# Designing a nanobody against a bacterial HIT family protein

Target, a bacterial HIT family protein: MNCIFCNIDEKRIIAENDGAFAFYDGFPVSQGHILVIPKKHFSNYFEADQQTKDELWKLIDECKEIVDKKLNPDGYNIGINCGEAAGQTVMHLHIHLIPRYKGDIENPRGGVRGVIPDKRIY

Starting nanobody, numbered sequentially along the chain: QVQLVESGGSLVQPGGSLRLSCAASGRTSSIKAMGWFRQAPGKEREFVAAILLRFGTTNYADSAKGRFTLSRDNTKNTVYLQMNSLKPDDTAVYYCAASKWLIGVDEEILYHYWGQGTQVTVSS

Structure prediction before any mutation:
Amino acid sequence: MNCIFCNIDEKRIIAENDGAFAFYDGFPVSQGHILVIPKKHFSNYFEADQQTKDELWKLIDECKEIVDKKLNPDGYNIGINCGEAAGQTVMHLHIHLIPRYKGDIENPRGGVRGVIPDKRIY
Amino acid sequence: QVQLVESGGSLVQPGGSLRLSCAASGRTSSIKAMGWFRQAPGKEREFVAAILLRFGTTNYADSAKGRFTLSRDNTKNTVYLQMNSLKPDDTAVYYCAASKWLIGVDEEILYHYWGQGTQVTVSS
């Protein structure tokens, strides 16, 4: 099995700590879209031990600081696809940090509810 | 929690050479990049050169390419800027800076720690 996140090109890494790497998404949905991944290979957020979760979220906070300084977005969505039914295609845990900008869509109401498009607005 | 101390600034003649050093102390394990910026009188501070400490990768401003060489001493947390073929336009206060991040080494706003600066004057 070939995991594209297990041997990430070191030139792509924008930030790291003891347990995690961060890099820009290769297919960004917004300017500054970052992935934060554990250094160890596993697919499911709910399999992660607490130390790994702590390292992931610390690095998310650092990445927000980077994006704030570079791009000054108006908001963020954070998300994790856990399992094929939720759209996971790379079976190495990755947390999406997605910067948002006023006007990037016409009506952003609902936010992450948009994983089911017809249910986003209520 | 990181202190940076520059040294080596001096008066030199055009065409001369000078070596700047920057020693880092404190919680240096958190530093991922070190670099040099400069500010001439009446101008904005500008990027000169930086090194990614983990990878050894160097980046240079166009004004420095071919004339300046950045290197490091791994055992002392010290970086050196060797400046050759100096011109009057290189006259500035040179600042050492350090960042906790791996990206944007030419972007001043992404640096966390700054030295006090060392004066370089190129004049006949």
């Amino acid at each position: 099995m070939n995991c594209i996140f297990c041997n990430i090109d070191e030139k792509r890494i924008i930030a790291e700590n003891d347990g995690a790497f961060a890099f820009y998404d290769g297919f960004p949905v917004s300017q500054g879209h970052i992935l934060v991944i554990p250094k160890k290979h596993f697919s499911n957020y709910f399999e992660a031990d607490q130390q790994t979760k702590d390292e992931l979220w610390k690095l998310i906070d650092e990445c927000k600081e980077i994006v704030d300084k570079k791009l000054n977005p108006d908001g963020y969505n954070i998300g994790i696809n856990c399992g094929e039914a939720a759209g996971q295609t790379v079976m190495h845990l990755h947390i999406h940090l997605i910067p948002r900008y006023k006007g990037d869509i016409e009506n952003p109401r609902g936010g992450v509810r948009g994983v089911i498009p017809d249910k986003r607005i209520y | 929690q990181v202190q940076l101390v520059e040294s080596g600034g001096s008066l030199v003649q055009p065409g001369g050479s000078l070596r700047l050093s920057c020693a880092a102390s404190g919680r240096t394990s958190s530093i991922k990049a070190m670099g040099w910026f400069r500010q001439a009188p009446g101008k904005e501070r500008e990027f000169v050169a930086a090194i990614l400490l983990r990878f050894g990768t160097t980046n240079y401003a166009d004004s420095a390419k071919g004339r300046f060489t950045l290197s490091r001493d791994n055992t002392k947390n010290t970086v050196y800027l060797q400046m050759n073929s100096l011109k009057p336009d290189d006259t500035a206060v040179y600042y050492c800076a350090a960042s906790k991040w791996l990206i944007g080494v030419d972007e001043e706003i992404l640096y966390h720690y700054w030295g006090q600066g060392t004066q370089v004057t190129v004049s006949s």

All structures and effects on binding described here are computed predictions, best read as informed guesses rather than measurements.

## Round 1: p.Phe55Trp/p.Lys100Arg

The change p.Phe55Trp/p.Lys100Arg appears beneficial to predicted binding. In the binder's CDR2, Phe55 rests against target Glu10; tryptophan keeps that contact and adds a hydrogen bond, which its ring NH makes possible. In CDR3, Lys100 has no lasting partner, whereas arginine, with its broad guanidinium group, forms salt bridges to target Glu62 and Glu65. Either change could account for the gain. This variant replaces the starting design as the incumbent, the best design so far.

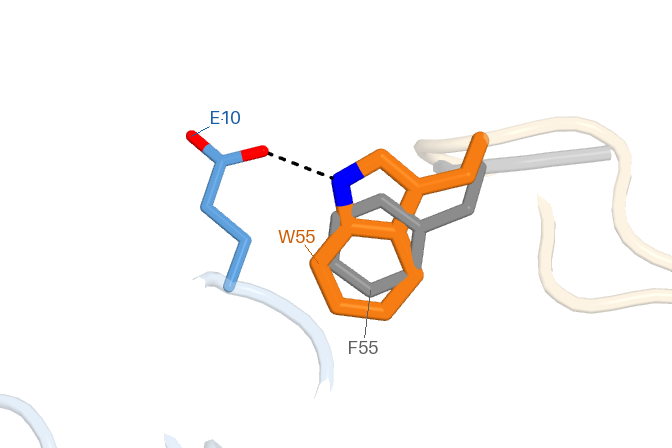
The p.Phe55Trp change beside target Glu10, with the old side chain in gray, the new one in orange and target residues in blue. Each close-up shows one of several predicted models, with close polar atoms joined by dashes; only those that persist from model to model count as bonds in the text.

## Round 2: p.Arg100Tyr/p.Leu110Glu

Following p.Arg100Tyr/p.Leu110Glu, the binder is predicted to bind far less tightly than the incumbent, and it cannot be placed reliably on the target. Tyrosine lacks the charge that pairs Arg100 with target Glu62 and Glu65. Glutamate might seem suited to target Lys69 and Lys70, but CDR3's Leu110 makes nonpolar contact with them, presumably along their hydrocarbon stems. Either loss could be responsible, and the pair is discarded.

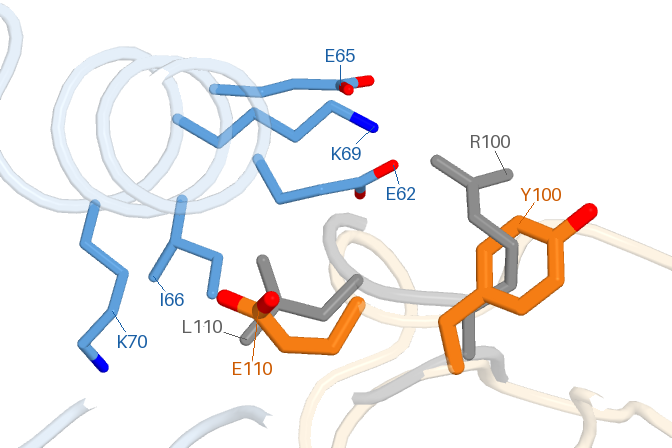
The p.Arg100Tyr/p.Leu110Glu variant laid onto the incumbent's pose, with target Glu62, Glu65, Ile66, Lys69 and Lys70.

## Round 3: p.Leu110Ile

With p.Leu110Ile, predicted affinity is greatly worsened. Leucine lies against target Lys69 and Lys70, while the isoleucine variant has no trustworthy bound structure. The residues are isomers, so the position probably depends on shape as well as hydrophobicity: isoleucine branches closer to the backbone. Leucine stays.

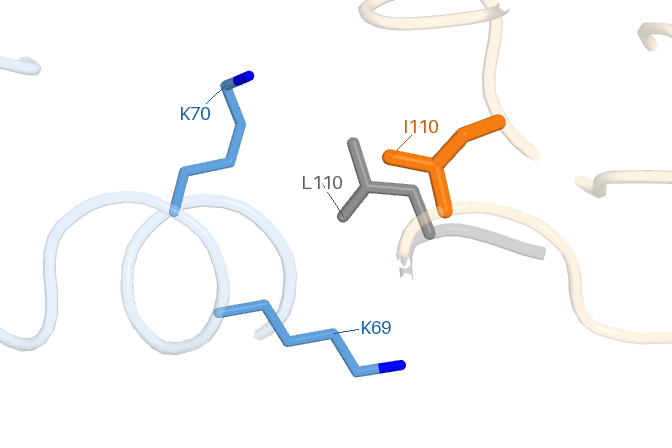
The p.Leu110Ile change with target Lys69 and Lys70.

## Round 4: p.Trp55Glu

In the case of p.Trp55Glu, modelled binding suffers severely. Tryptophan covers target Glu10 and hydrogen-bonds to it, but with glutamate the complex becomes uncertain. Losing the ring and bringing one negative charge toward another are both plausible causes. The incumbent stands.

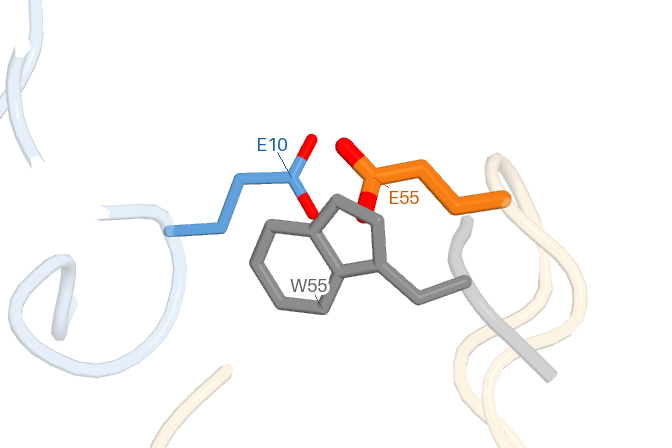
The p.Trp55Glu change with target Glu10.

## Round 5: p.Trp101Phe

The binder bearing p.Trp101Phe is expected to engage the target far less tightly than the incumbent does. CDR3's Trp101 lies across the target helix at Glu65, Ile66 and Lys69 and hydrogen-bonds to Glu62. Phenylalanine, smaller and without a side-chain donor, retains only Glu65 and Ile66.

Binder Ile103 also loses its backbone hydrogen bond to target Ile14 and its contacts with Tyr24 and Ile66, suggesting that tryptophan helps seat the loop. A new hydrogen bond from binder His112 to target Glu65 does not compensate, and tryptophan is retained.

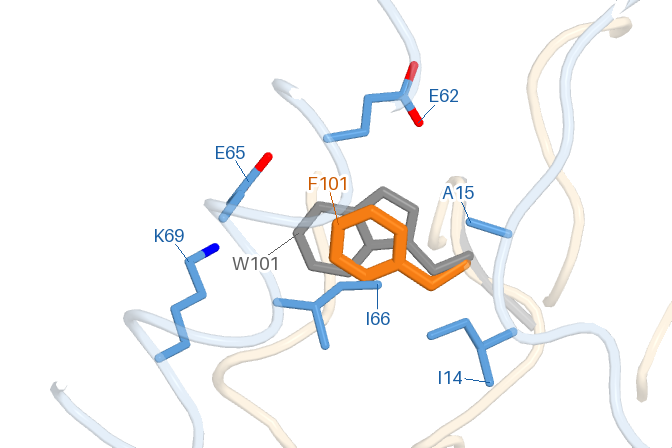
The p.Trp101Phe change with target Ile14, Ala15, Glu62, Glu65, Ile66 and Lys69.

## Round 6: p.Leu102Asn/p.Ile109Asn

The CDR3 pair p.Leu102Asn/p.Ile109Asn appears detrimental to predicted binding. Leu102 spans target Ile13, Ile14, Ala15 and Glu16; the polar asparagine keeps only Ile14, including their backbone hydrogen bond. Asn109 preserves isoleucine's backbone hydrogen bond to target Lys69 and adds close contact with it.

Elsewhere, binder Arg100 loses its salt bridge to target Glu65, and binder Ile103 loses target Tyr24 and its backbone bond to Ile14. The loop seems to loosen, and neither change is kept.

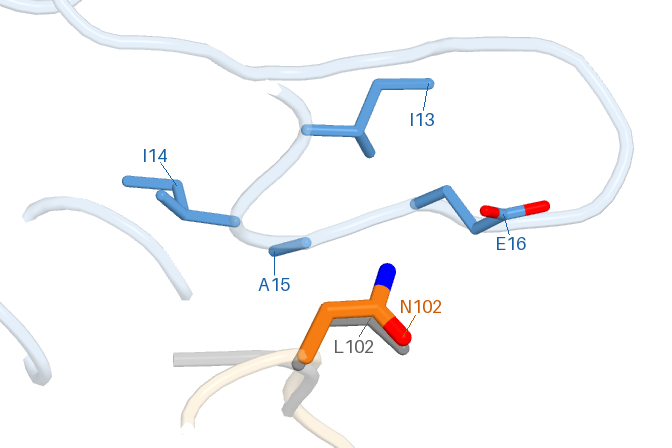
The p.Leu102Asn change with target Ile13, Ile14, Ala15 and Glu16.

## Round 7: p.Trp55Tyr/p.Glu107Ala

After p.Trp55Tyr/p.Glu107Ala, the binder is expected to bind much more weakly, with no dependable docking arrangement. Tyrosine offers target Glu10 a ring and a donor, but in a different geometry from tryptophan's. Alanine removes the salt bridge between CDR3's Glu107 and target Lys70. The effects cannot be separated, and the incumbent remains.

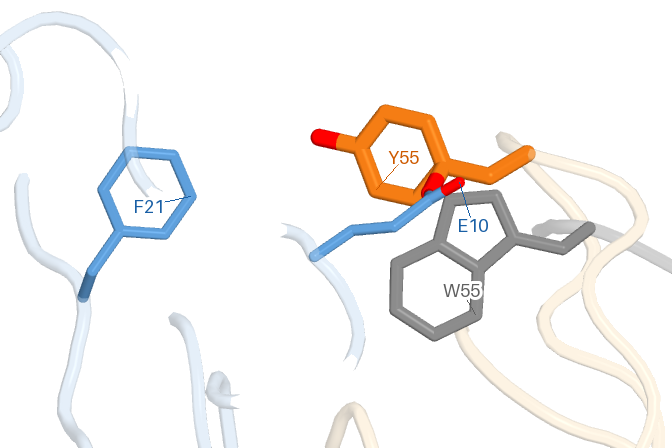
The p.Trp55Tyr change with target Glu10 and Phe21.

## Round 8: p.Ile103Asp

For p.Ile103Asp, computed affinity is improved. CDR3's Ile103 contacts target Ile14, Tyr24 and Ile66. Aspartate gives up Ile66 but keeps the others, along with the backbone hydrogen bond to Ile14, and adds a hydrogen bond to Tyr24 and a salt bridge to Lys70.

A site that holds a hydrophobic residue can thus accept a charge, probably because a hydroxyl and an amine are within reach to satisfy it. Although binder Leu102 loses contact with target Ala15, this variant becomes the incumbent.

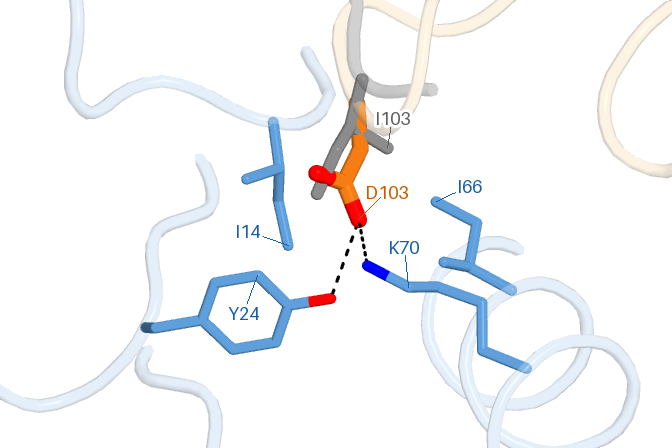
The p.Ile103Asp change with target Ile14, Tyr24, Ile66 and Lys70.

## Round 9: p.Leu102Asn

As for p.Leu102Asn on its own, predicted binding suffers. Leucine now contacts target Ile13 and Ile14. Asparagine holds Ile14 and the backbone hydrogen bond but lets go of Ile13, which suggests that the side chain's nonpolar surface contributes beyond the main-chain pairing. The change is set aside.

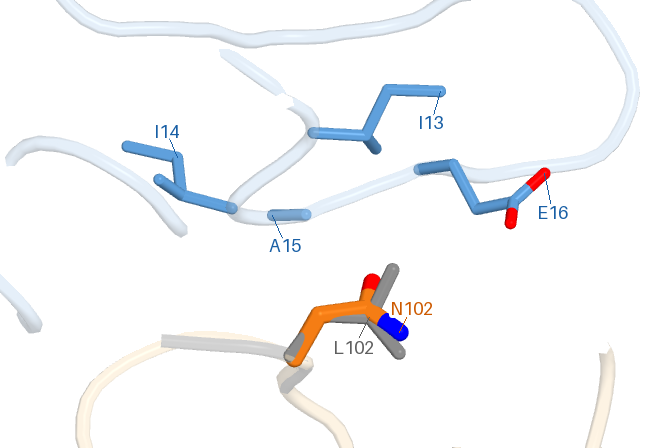
The p.Leu102Asn change with target Ile13, Ile14, Ala15 and Glu16.

## Round 10: p.Lys32Val/p.Arg54Gly

The binder carrying p.Lys32Val/p.Arg54Gly is predicted to engage the target far less tightly than the incumbent, and its position is unresolved. CDR1's Lys32 only grazes target Glu16, while CDR2's Arg54 forms a salt bridge with it. Glycine removes an awkward approach to the similarly charged target Lys39, but stripping both positive charges from around Glu16 may cost more. The pair is dropped.

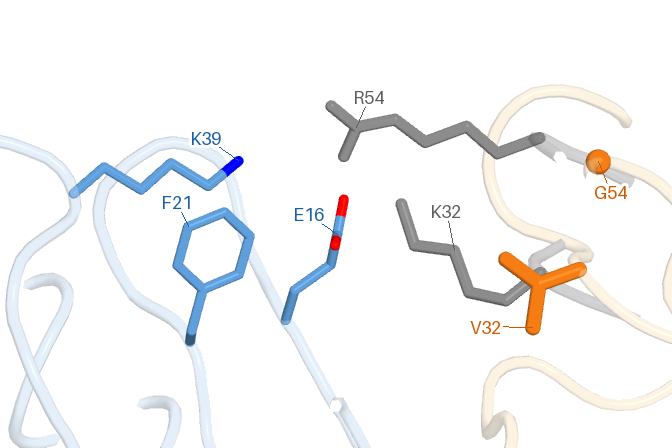
The p.Lys32Val/p.Arg54Gly changes with target Glu16, Phe21 and Lys39.

## Round 11: p.Trp101Gln/p.Leu110Tyr

The combination p.Trp101Gln/p.Leu110Tyr appears strongly detrimental to modelled binding and yields no credible complex. Glutamine could donate a hydrogen bond to target Glu62, but lacks tryptophan's broad face for Glu65, Ile66 and Lys69. Tyrosine puts a bulky ring where leucine meets target Lys69 and Lys70. Both changes plausibly disturb the fit to the helix, and neither is adopted.

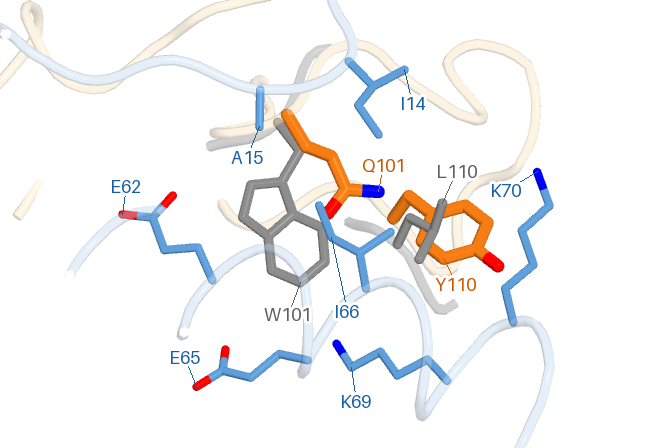
The p.Trp101Gln/p.Leu110Tyr changes with target Ile14, Ala15, Glu62, Glu65, Ile66, Lys69 and Lys70.

## Round 12: p.Arg54Ile/p.Leu102Ser

Following p.Arg54Ile/p.Leu102Ser, the binder is predicted to hold the target far less tightly, with no convincing bound orientation. Isoleucine cannot replace arginine's salt bridge to target Glu16, and serine has little of the surface that leucine presents to target Ile13 and Ile14. Either could explain the result. The incumbent is unchanged.

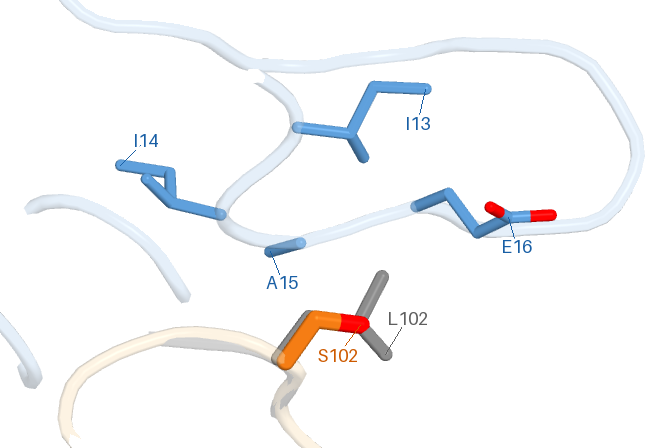
The p.Leu102Ser change with target Ile13, Ile14, Ala15 and Glu16.

## Round 13: p.Asp103Phe/p.Leu110His

With p.Asp103Phe/p.Leu110His, expected affinity falls sharply, and the binder's placement is doubtful. Phenylalanine can reproduce neither aspartate's hydrogen bond to target Tyr24 nor its salt bridge to Lys70. Histidine substitutes a polar ring for leucine beside target Lys69 and Lys70. Both affect the surroundings of Lys70, so the cause is ambiguous. The variant is discarded.

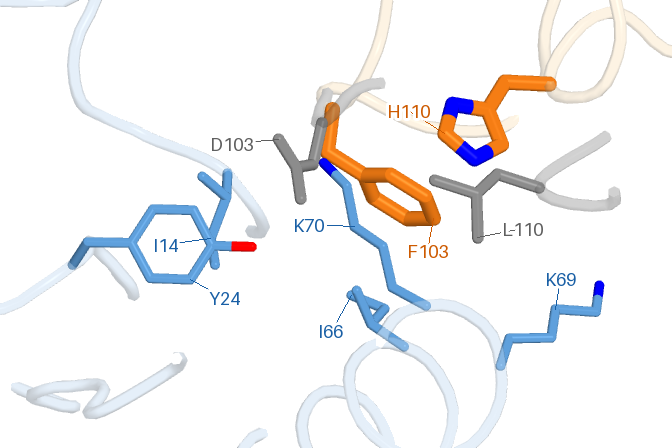
The p.Asp103Phe/p.Leu110His changes with target Ile14, Tyr24, Ile66, Lys69 and Lys70.

## Round 14: p.Leu102Gln/p.Asp103Glu

In the case of p.Leu102Gln/p.Asp103Glu, computed binding suffers badly, and no reliable complex emerges. Both binder positions form backbone hydrogen bonds with target Ile14 in the incumbent. Glutamine brings a polar group to leucine's place near target Ile13, while glutamate's extra methylene may carry the charge past target Tyr24 and Lys70. Neither explanation is tested alone, and the incumbent holds.

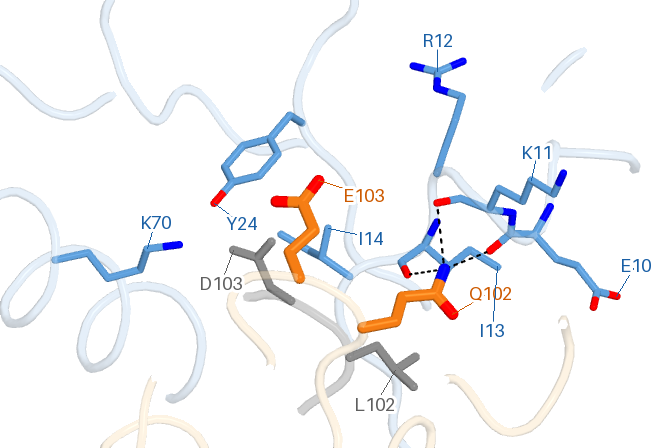
The p.Leu102Gln/p.Asp103Glu changes with target Glu10, Lys11, Arg12, Ile13, Ile14, Tyr24 and Lys70.

## Round 15: p.Leu102Met/p.Leu110Tyr

The binder bearing p.Leu102Met/p.Leu110Tyr is modelled as engaging the target far less tightly than the incumbent does. Met102 keeps leucine's contact and backbone bond with target Ile14 but trades Ile13 for Glu16. Tyr110 retains target Lys69 and loses Lys70. These modest shifts do not fully explain so large a drop, although round 3 shows how sensitive position 110 is. Both leucines stay.

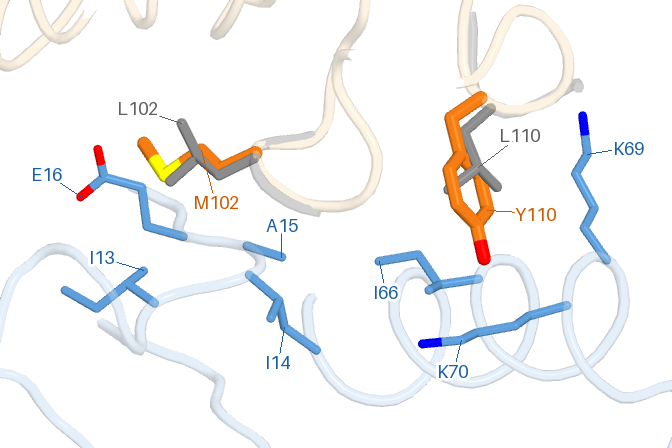
The p.Leu102Met/p.Leu110Tyr changes with target Ile13, Ile14, Ala15, Glu16, Ile66, Lys69 and Lys70.

## Round 16: p.Trp101Tyr/p.Asp103Ile

The pair p.Trp101Tyr/p.Asp103Ile appears highly detrimental to predicted binding, leaving the docking uncertain. Restoring isoleucine forfeits aspartate's polar bonds to target Tyr24 and Lys70, but earlier designs dock well with Ile103. Suspicion therefore falls on tyrosine, which may be unable to reach target Glu62 while covering Glu65, Ile66 and Lys69 as tryptophan does. Neither change is carried forward.

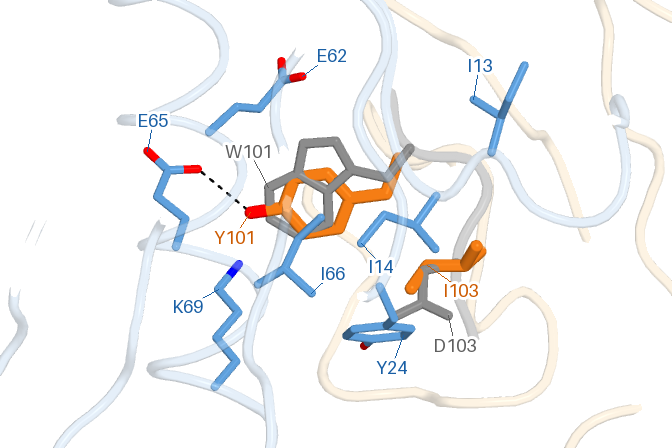
The p.Trp101Tyr/p.Asp103Ile changes with target Ile13, Ile14, Tyr24, Glu62, Glu65, Ile66 and Lys69.

## Round 17: p.Leu102Tyr/p.Ile109Val

Following p.Leu102Tyr/p.Ile109Val, the binder is predicted to bind more tightly than the incumbent. Tyr102 preserves leucine's contacts with target Ile13 and Ile14, including the backbone bond to Ile14, and also lies against Glu16 and hydrogen-bonds to it. Its ring plausibly supplies nonpolar surface while its hydroxyl serves the acid. Val109 settles against target Lys69, which isoleucine only brushes. The credit cannot be divided, and both changes are kept.

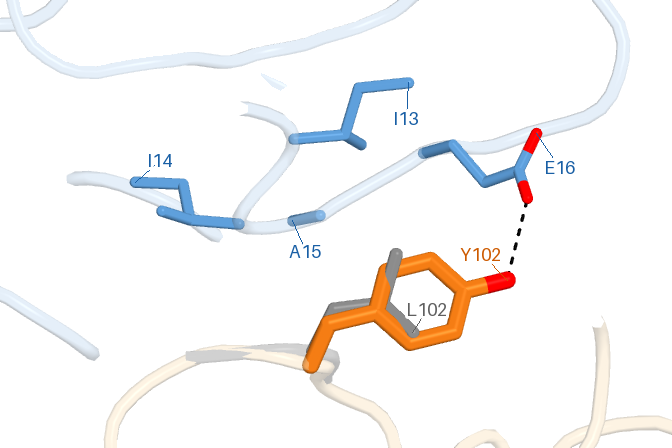
The p.Leu102Tyr change with target Ile13, Ile14, Ala15 and Glu16.

## The resulting design

The best design carries p.Phe55Trp/p.Lys100Arg/p.Leu102Tyr/p.Ile103Asp/p.Ile109Val. It is predicted to bind far better than the starting nanobody, and its interface is modelled with confidence.

Final sequence: QVQLVESGGSLVQPGGSLRLSCAASGRTSSIKAMGWFRQAPGKEREFVAAILLRWGTTNYADSAKGRFTLSRDNTKNTVYLQMNSLKPDDTAVYYCAASRWYDGVDEEVLYHYWGQGTQVTVSS

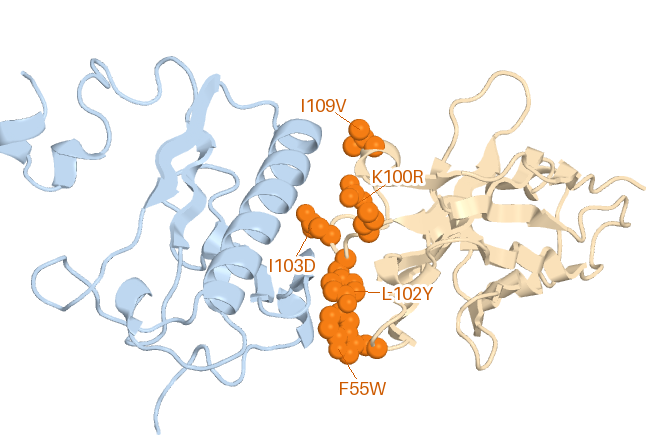
The whole final complex, with the target in pale blue, the binder in pale orange and side chains that differ from the start as orange spheres.

## What this target wants from a binder

The predictions favor a CDR3 that grips both the target's helix and its strand at Ile14. On the helix, they favor Arg100 for target Glu62 and Glu65, and the large, hydrogen-bonding ring of Trp101 across Glu62, Glu65, Ile66 and Lys69. Target Lys69 and Lys70 take nonpolar contact from binder Leu110, with Val109 beside Lys69 and the acidic Glu107 pairing with Lys70.

At the strand, binder positions 102 and 103 bond through their backbones to target Ile14. The favored side chain at 102 covers target Ile13, as leucine and tyrosine do, with tyrosine also bonding to Glu16. At 103, a short acid suits target Tyr24 and Lys70. CDR2 completes the interface, with Trp55 on target Glu10 and Ile13 and the positive Arg54 at Glu16.

Changes tested alone argue against an acid at binder position 55, phenylalanine at 101, asparagine at 102 and even isoleucine at 110. Paired changes give less certain warnings against removing the charges at 54, 100 and 107 or enlarging the side chain at 103. Overall, the predictions favor adding well-placed polar partners while keeping the shapes that already fit.